Nanobody variants against a nickel-type superoxide dismutase maturation protease

Target sequence: MGASRQRGWRLARVRGRSMLPTLREGDLLLVHLVHQGRSPGPGQVVVALLPGGRGLGVKRVRRIEAQGYWLEGDNPHEGTDSRVFGPVPAQHIRARVVARVWPRPAPLGQGHSSAGTARYR

Starting nanobody (VHH) sequence: EVQLVESGGGLVQPGRSLTLSCAASGFTVSDYYMGWYRQAPGKQRELVAAILGDNLYYADSVKGRFTISRDNAKNSIYLQMNSLRPEDTALYYCARVDESPPGSGLFVWGQGTQVTVSS

Here is the predicted structure of the unmutated complex.
């Protein structure tokens, strides 16, 4: 009942350092569940169920392949991502990260090397 | 047209209280993430308190002193600020976040209301 009024929006807290410098541990994110909205595209930050018992993690979509989503952390020095475990199946992509809402508001949806007009408004 | 209008700011002495109001038009506040943010001179805008459905969030610096609430009949959110400190001095903004339609601005802000805590 309450979930229908929220329409797939959730808050999530960042753990770990794999998304530095973009996201820091403790950052609060506003996310939208994929099953109630758009599928993510390249450059977008997602919450995904990571393989090998790693649980939910926050990563950036670098590309979409036939077998799934190639996910990478923004931190080149820490974290485990698709460079180790390969692409993540689409059903394991749980939410799109729309914005960091704490400590400071920032939209999230593109990386430094990403292209696309929808990211610049 | 979506609009947010803040009110209730002012100059107060340390230890006193203020209530900020944010009246919304063009959308229903209970359907969205709504937040109170503040920006002190020379600093970046930061979240103070937020409400999403039944979930509430507070910055550590204001926990126990500030309370966010929502009045659906008035389509408004509020920030009750107790035990005010000089560090709470800032321009306070009401915000909504929405991603629909794609490519539009994600944060909708009000004009802000100034809170100044000074002896």
């Amino acid at each position: 009942m309450g979930a229908s009024r929220q329409r797939g929006w959730r808050l999530a807290r960042v753990r770990g350092r794999s998304m530095l410098p973009t996201l820091r541990e403790g950052d609060l994110l506003l996310v939208h569940l994929v099953h109630q909205g758009r599928s993510p595209g390249p450059g977008q930050v997602v919450v995904a169920l990571l393989p090998g018992g790693r649980g939910l993690g926050v990563k950036r979509v670098r590309r979409i392949e036939a077998q799934g989503y190639w996910l990478e952390g923004d931190n080149p020095h820490e974290g485990t991502d698709s460079r180790v475990f390969g692409p993540v199946p689409a059903q394991h992509i749980r939410a799109r990260v729309v914005a960091r809402v704490w400590p400071r508001p920032a939209p999230l949806g593109q990386g430094h090397s990403s292209a696309g007009t929808a990211r610049y408004r | 047209e979506v609009q947010l209008v803040e009110s209730g700011g002012g100059l107060v002495q340390p230890g006193r209280s203020l209530t900020l109001s944010c009246a919304a038009s063009g959308f229903t506040v209970s359907d969205y993430y709504m937040g109170w943010y503040r920006q002190a001179p020379g600093k970046q805008r930061e979240l103070v308190a937020a409400i999403l459905g039944d979930n509430l969030y507070y910055a550590d610096s204001v926990k126990g002193r500030f309370t966010i609430s929502r009045d659906n009949a008035k389509n408004s959110i509020y920030l009750q600020m107790n035990s005010l400190r000089p560090e709470d001095t800032a321009l306070y903004y009401c915000a909504r976040v929405d991603e629909s339609p794609p490519g539009s601005g994600l944060f909708v802000w009000g004009q802000g209301t100034q809170v100044t805590v000074s002896s």

The target was the nickel-type superoxide dismutase maturation protease of Actinomycetes, or possibly one domain of it. The site centred on a hydrophobic strand surface that included target Trp9, Leu11, Leu28, Leu30, Val98, Val101 and Trp102. Beside it ran a proline-rich loop from Pro103 to Pro107, and arginines such as Arg7, Arg38, Arg96 and Arg104 added positive charge. The starting nanobody met this surface with its three CDR loops and part of its framework.

All structures and outcomes described here were predicted by computation, and none was measured in an experiment. Residues are numbered sequentially along each chain, without an antibody numbering scheme. Each variant was made from, and compared with, the current lead, meaning the best design up to that point.

1. Asp54Ser removed a negative charge from a CDR2 residue that had no consistent contact with the target. The variant was level with the starting design in silico, so the start remained the current lead. Serine made no lasting contact either, and the position probably lay too far from the target to matter.

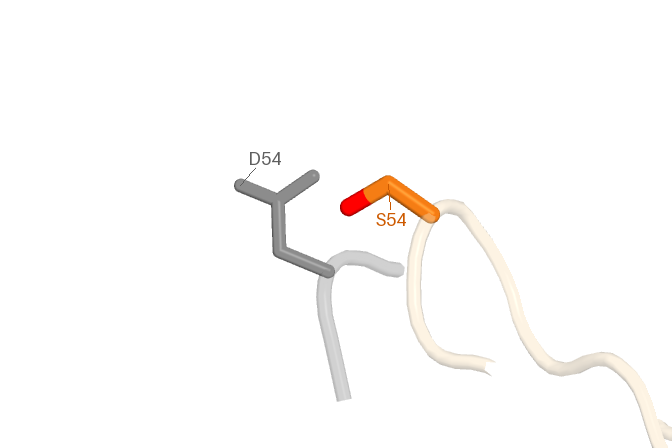
Asp54Ser is shown with the old side chain in gray and the new one in orange; target residues, blue in the close-ups, are too distant to be drawn here. Here and below, any dashes link polar atoms that lie close in one sampled model; some don't hold up in repeat predictions, and the text doesn't count them.

2. Tyr33Phe took the hydroxyl off a CDR1 ring that rested against target Leu11, Leu30 and Val101. This variant outperformed the start in silico and became the current lead. Phenylalanine kept the same partners, which suggests that this wholly nonpolar patch suited the ring but offered little to a polar hydroxyl.

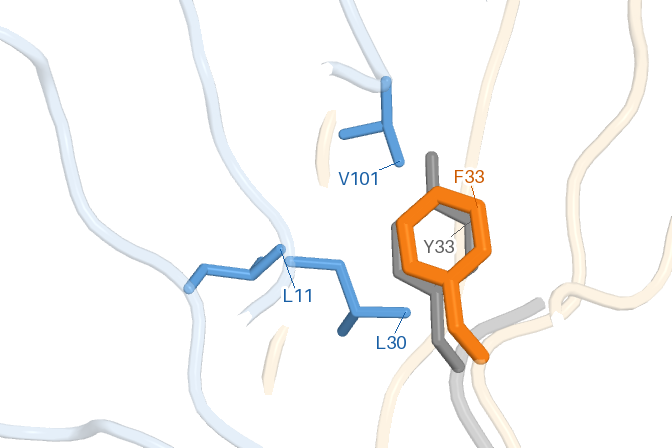
Tyr33Phe is shown with target Leu11, Leu30 and Val101.

3. In CDR3, Asp98Ser replaced an aspartate that only grazed target Trp9 and Val98. It outperformed the current lead in silico and was carried forward. Serine lightly touched the same residues and target Leu30, while neighbouring binder Val97 gained contact with target Val101. A likely reason was the removal of an unpaired charge, which is costly to shield from water beside a hydrophobic surface.

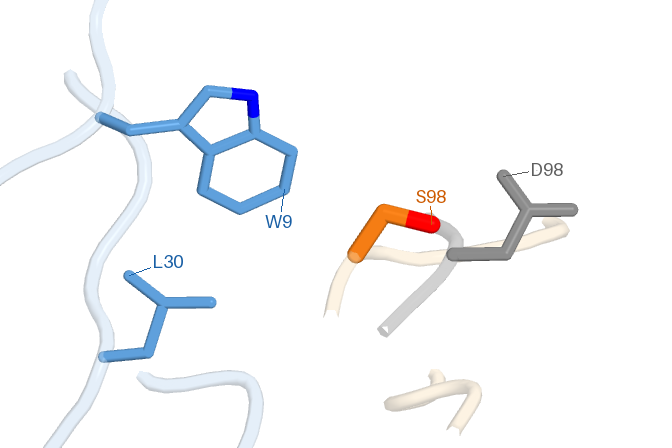
Asp98Ser appears beside target Trp9 and Leu30.

4. Glu99Pro changed a CDR3 glutamate that lay against target Trp9 and Val98 and formed a salt bridge with target Arg96. In silico it underperformed by a wide margin, and glutamate stayed. Proline retained only the Trp9 contact, and binder Val97 parted from target Val101. Losing the salt bridge probably hurt, and proline's constrained backbone may also have distorted the loop.

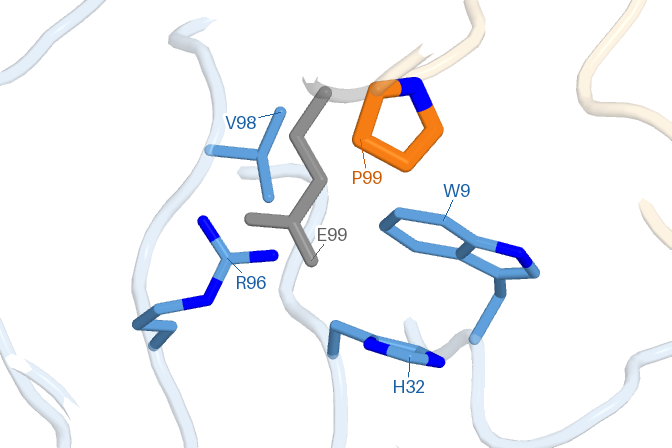
Glu99Pro is drawn with target Trp9, His32, Arg96 and Val98.

5. Ser98Val put a branched, nonpolar side chain where serine brushed target Trp9, Leu30 and Val98. The result roughly matched the current lead in silico, and serine was retained. Valine grazed only target Val98; binder Tyr32 gained contact with target Trp9, while binder Val97 lost target Val101. Since serine and valine did about equally well, the earlier gain here seemed to owe more to removing aspartate than to any particular new contact.

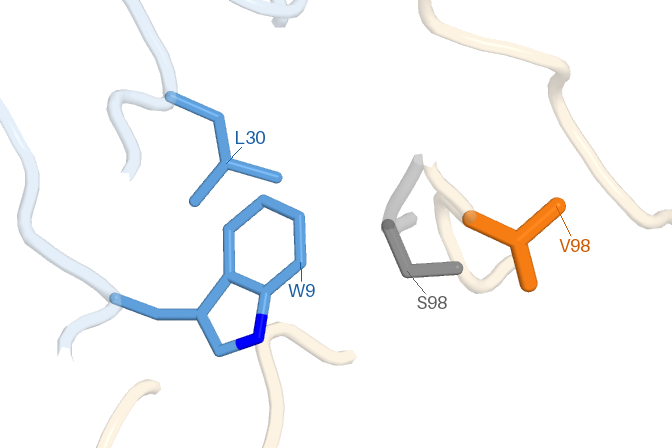
Ser98Val is shown next to target Trp9 and Leu30.

6. Tyr57Gln replaced a CDR2 tyrosine that sat against target Leu28 and Trp102 and hydrogen-bonded to the latter. The variant outperformed the current lead in silico and took its place. Glutamine kept Leu28, gave up Trp102 and formed a hydrogen bond with target Arg13. Elsewhere, binder Tyr32 met target Trp9 and binder Asn55 met target Leu11. A slimmer side chain may have let the loops settle more closely onto the strands.

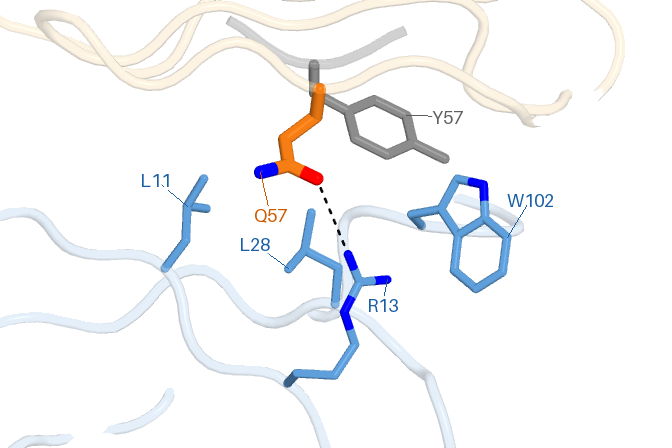
Tyr57Gln appears with target Leu11, Arg13, Leu28 and Trp102.

7. Glu99Arg reversed the charge of the residue that paired with target Arg96 and touched target Trp9 and Val98. It underperformed in silico and was dropped. Arginine still reached Trp9, but the salt bridge was gone and its positive charge lay near target Arg7. Binder Asp31, Tyr32 and Val97 also lost their packing against target Arg7, Trp9 and Val101, respectively. Charge repulsion probably compounded the loss of the Arg96 pairing.

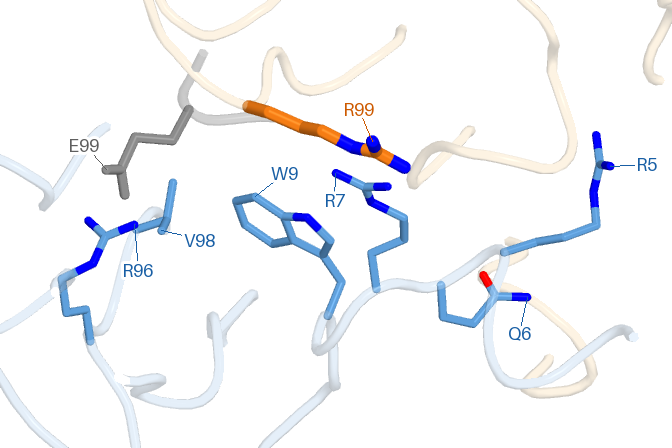
Glu99Arg is shown among target residues including Arg7, Trp9, Arg96 and Val98.

8. Leu52Val shortened a CDR2 leucine nestled among target Gln6, Trp9, Arg10 and Leu11. This edit underperformed in silico, so leucine stayed. Valine reached only Leu11. Binder Tyr32 and Asn55 came away from target Trp9 and Leu11, and binder Gln57 lost its hydrogen bond to target Arg13. Leucine's longer nonpolar reach apparently helped to seat the surrounding loops.

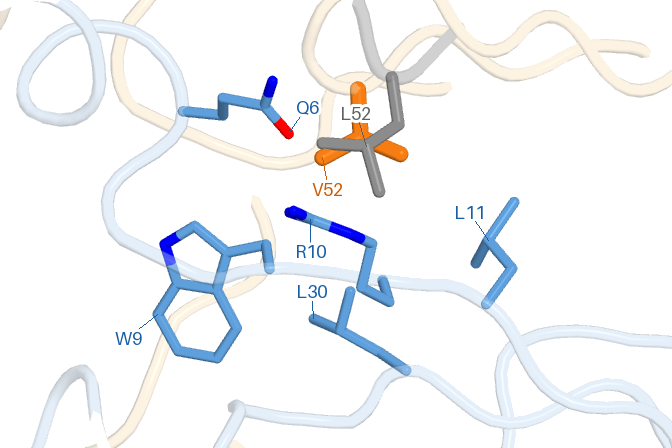
Leu52Val is drawn with target Gln6, Trp9, Arg10, Leu11 and Leu30.

9. Val97Ile added a carbon to a CDR3 side chain in contact with target Leu30 and Val101. In silico there was little to separate it from the current lead, which kept valine. Isoleucine touched the same residues, so the extra bulk seemed to be tolerated without adding useful packing.

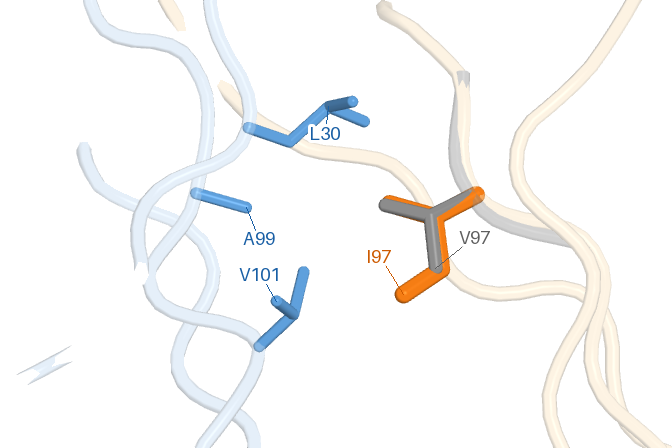
Val97Ile appears beside target Leu30, Ala99 and Val101.

10. Leu106Gly removed a CDR3 side chain that leaned on target Pro107. The variant held even in silico and was not adopted. Glycine had no persistent contact with the target, implying that the leucine's contact had contributed little.

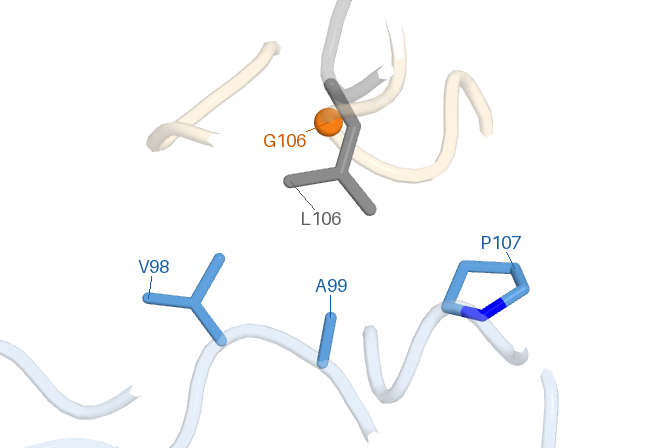
Leu106Gly is shown with target Val98, Ala99 and Pro107.

11. Gln57Glu placed a negative charge where glutamine hydrogen-bonded to target Arg13 and touched target Leu28. It performed on a par with the current lead in silico, and glutamine remained. Glutamate kept Leu28 and formed a salt bridge with Arg13, while binder Asn55 lost target Leu11. The new pairing may have been offset by that loss or by the cost of partly burying a charge.

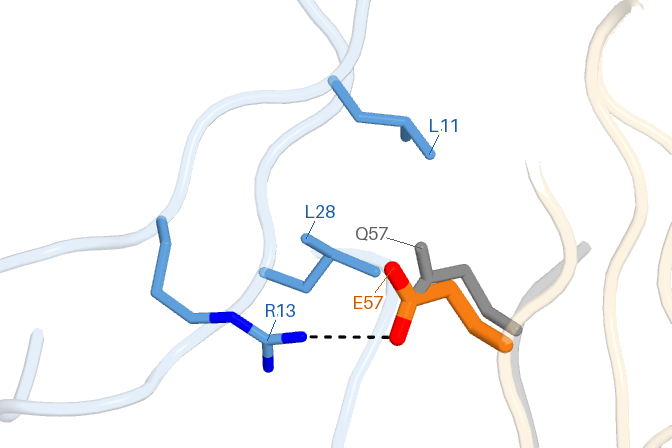
Gln57Glu is drawn beside target Leu11, Arg13 and Leu28.

12. Asp31Gln + Gly53Leu + Glu99Ile altered all three CDRs. Binder Asp31 had packed and formed a salt bridge with target Arg7, and binder Gly53 had skimmed target Gln6. Binder Glu99 had contacted target Trp9 and Val98 and paired with Arg96. The combination underperformed in silico, and none of it was kept. Gln31 and Leu53 only brushed Gln6, Ile99 retained just Trp9, and binder Tyr32 and Val97 lost target Trp9 and Val101. The result fitted the other replacements of Glu99, but could not be assigned to that edit alone.

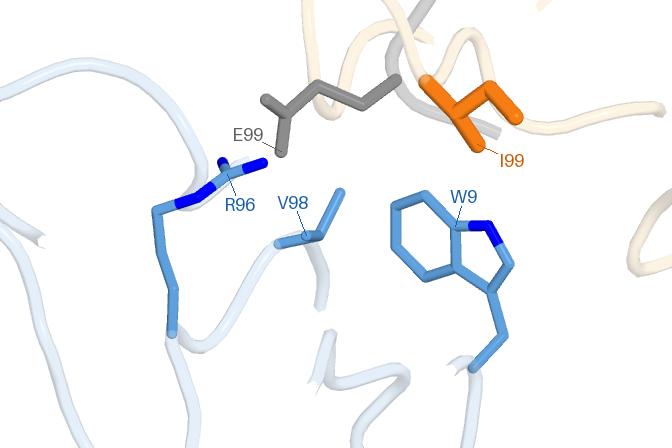
The Glu99Ile edit is shown with target Trp9, Arg96 and Val98.

13. Asp31Tyr exchanged the CDR1 aspartate paired with target Arg7 for an aromatic residue. The outcome in silico was essentially unchanged, and the current lead stood. Tyrosine lay against target Arg5 and Arg7 with no salt bridge. Aromatic rings often pack well against arginine, so one interaction may have substituted for the other.

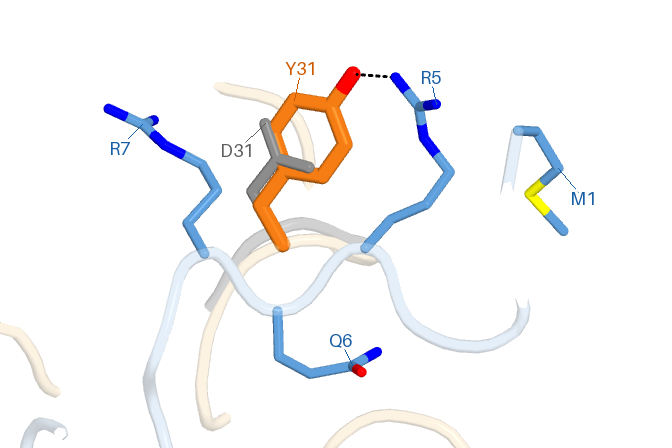
Asp31Tyr appears with target Met1, Arg5, Gln6 and Arg7.

14. Asp31Trp + Gln57Ile + Leu106Ser replaced the aspartate paired with target Arg7, the glutamine contacting target Arg13 and Leu28, and the leucine resting on target Pro107. Together the edits outperformed the current lead in silico, and all were carried forward. Trp31 lay against Arg7, Ile57 touched target Leu11 and Leu28, and Ser106 had no stable partner. Binder Arg45 gained target Pro105, and binder Glu99 packed against and hydrogen-bonded to target His32, although binder Tyr32 lost target Trp9. A better hydrophobic match at position 57 was a plausible contributor, but no variant isolated any of these edits.

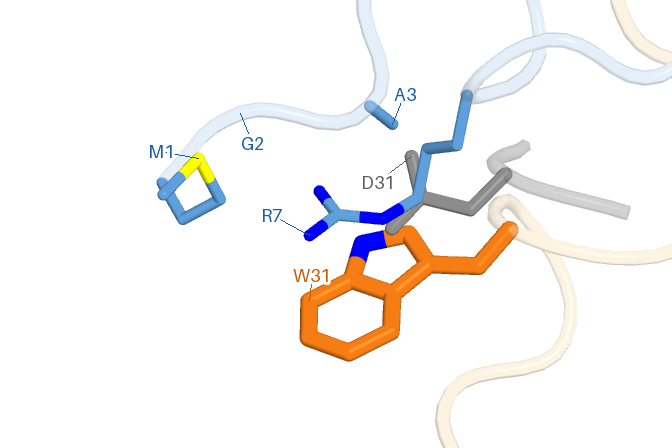
The Asp31Trp edit is drawn with target Met1, Gly2, Ala3 and Arg7.

15. Pro102Asn changed a CDR3 proline in glancing contact with target Gln44 and Arg96. The variant neither outperformed nor underperformed in silico, so proline stayed. Asparagine instead grazed target Arg38 and Gln110, and binder Pro101 gained a backbone hydrogen bond to Arg38. Binder Glu99 lost its packing against target Trp9 and His32, as did binder Ser104 against target Gln110. These gains and losses may have roughly cancelled.

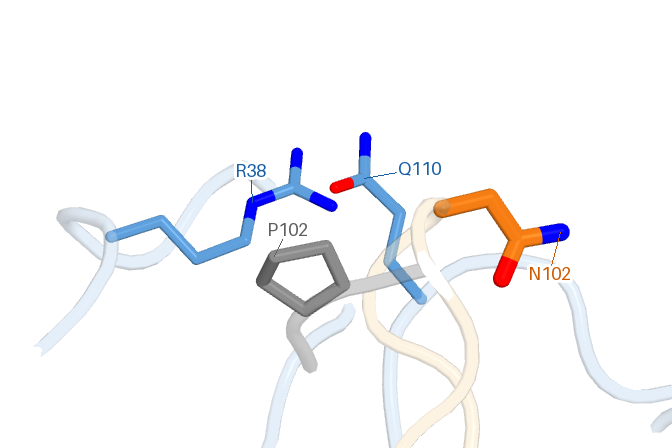
Pro102Asn is shown near target Arg38 and Gln110, with the old binder overlaid on the new pose.

16. Leu52Gln introduced a polar amide where leucine fitted among target Gln6, Trp9, Arg10 and Leu11. In silico the variant underperformed, and it was set aside. Glutamine left those partners to touch and hydrogen-bond to target Ser4. Packing was also lost between binder Ile57, Glu99 and Ser104 and target Leu11, His32 and Gln110, respectively. Taken with the valine result, this suggested that position 52 needed both reach and hydrophobic character.

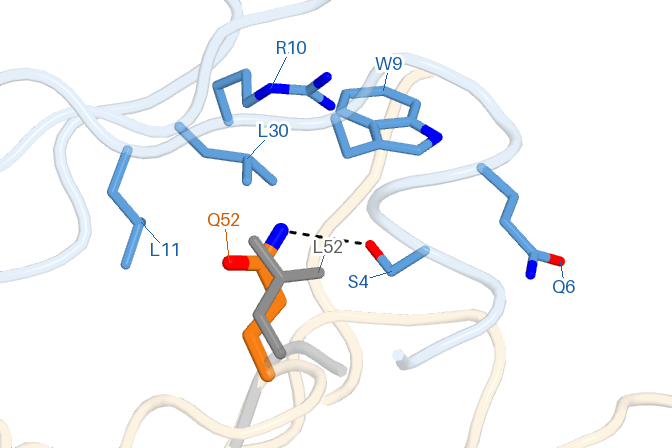
Leu52Gln appears among target Ser4, Gln6, Trp9, Arg10, Leu11 and Leu30.

17. Phe107Ile replaced a CDR3 ring lying across target Ala99, Pro105, Ala106 and Pro107. It was comparable to the current lead in silico, and phenylalanine was retained. Isoleucine kept the prolines but not the alanines, and binder Arg45 lost target Pro105. Nonpolar contact with the prolines may have been sufficient here, with or without a ring.

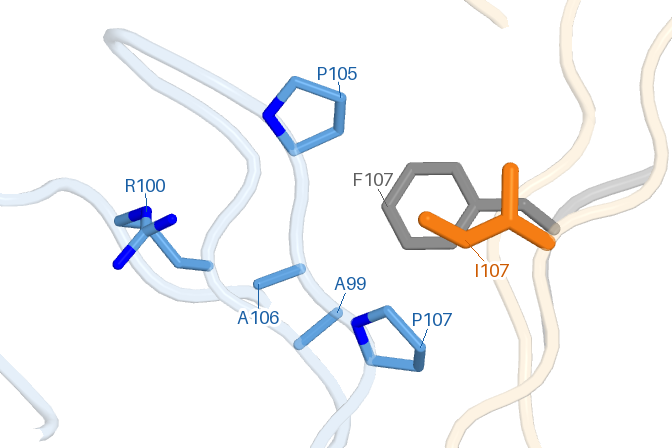
Phe107Ile is drawn with target Ala99, Arg100, Pro105, Ala106 and Pro107.

The best design overall was variant 14, which differed from the start by Asp31Trp + Tyr33Phe + Tyr57Ile + Asp98Ser + Leu106Ser. It far outperformed the starting nanobody in silico, and its interface was predicted with confidence.

Final sequence: EVQLVESGGGLVQPGRSLTLSCAASGFTVSWYFMGWYRQAPGKQRELVAAILGDNLIYADSVKGRFTISRDNAKNSIYLQMNSLRPEDTALYYCARVSESPPGSGSFVWGQGTQVTVSS

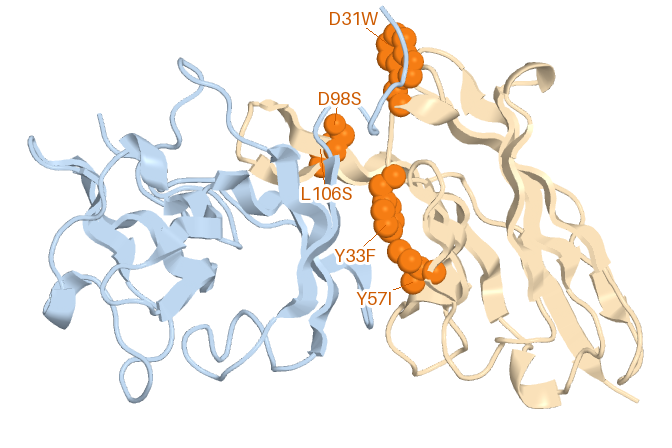
The whole final complex is shown with the target in pale blue, the binder in pale orange and the side chains that differ from the start as orange spheres.

The predictions favored a binder that covered the target's hydrophobic strands with nonpolar side chains. Phenylalanine was preferred to tyrosine at binder position 33, against target Leu11, Leu30 and Val101. Leucine was preferred at 52, and either valine or isoleucine served at 97. At 57, glutamine did better than tyrosine and glutamate matched glutamine, while isoleucine was supported only as part of a combination. The clearest preference for a charge was binder Glu99, paired with target Arg96, whereas the adjacent position 98 did better uncharged.

Along the target's stretch from Val101 to Pro107, the modelled interface included binder framework residues Tyr37, Gln44, Arg45, Leu47 and Trp109. These were never edited, so their individual importance remained untested. Binder position 107 accepted either phenylalanine or isoleucine against the prolines. Position 31 accommodated aspartate or an aromatic ring beside target Arg7, and positions 54, 102 and 106 tolerated the single edits tried.

The predictions argued against shortening binder Leu52 or making it polar, against aspartate at 98, and against replacing Glu99, particularly with proline. They gave no general reward for adding a hydrogen bond or salt bridge, and favored keeping the hydrophobic centre well packed with the pairing to target Arg96 intact.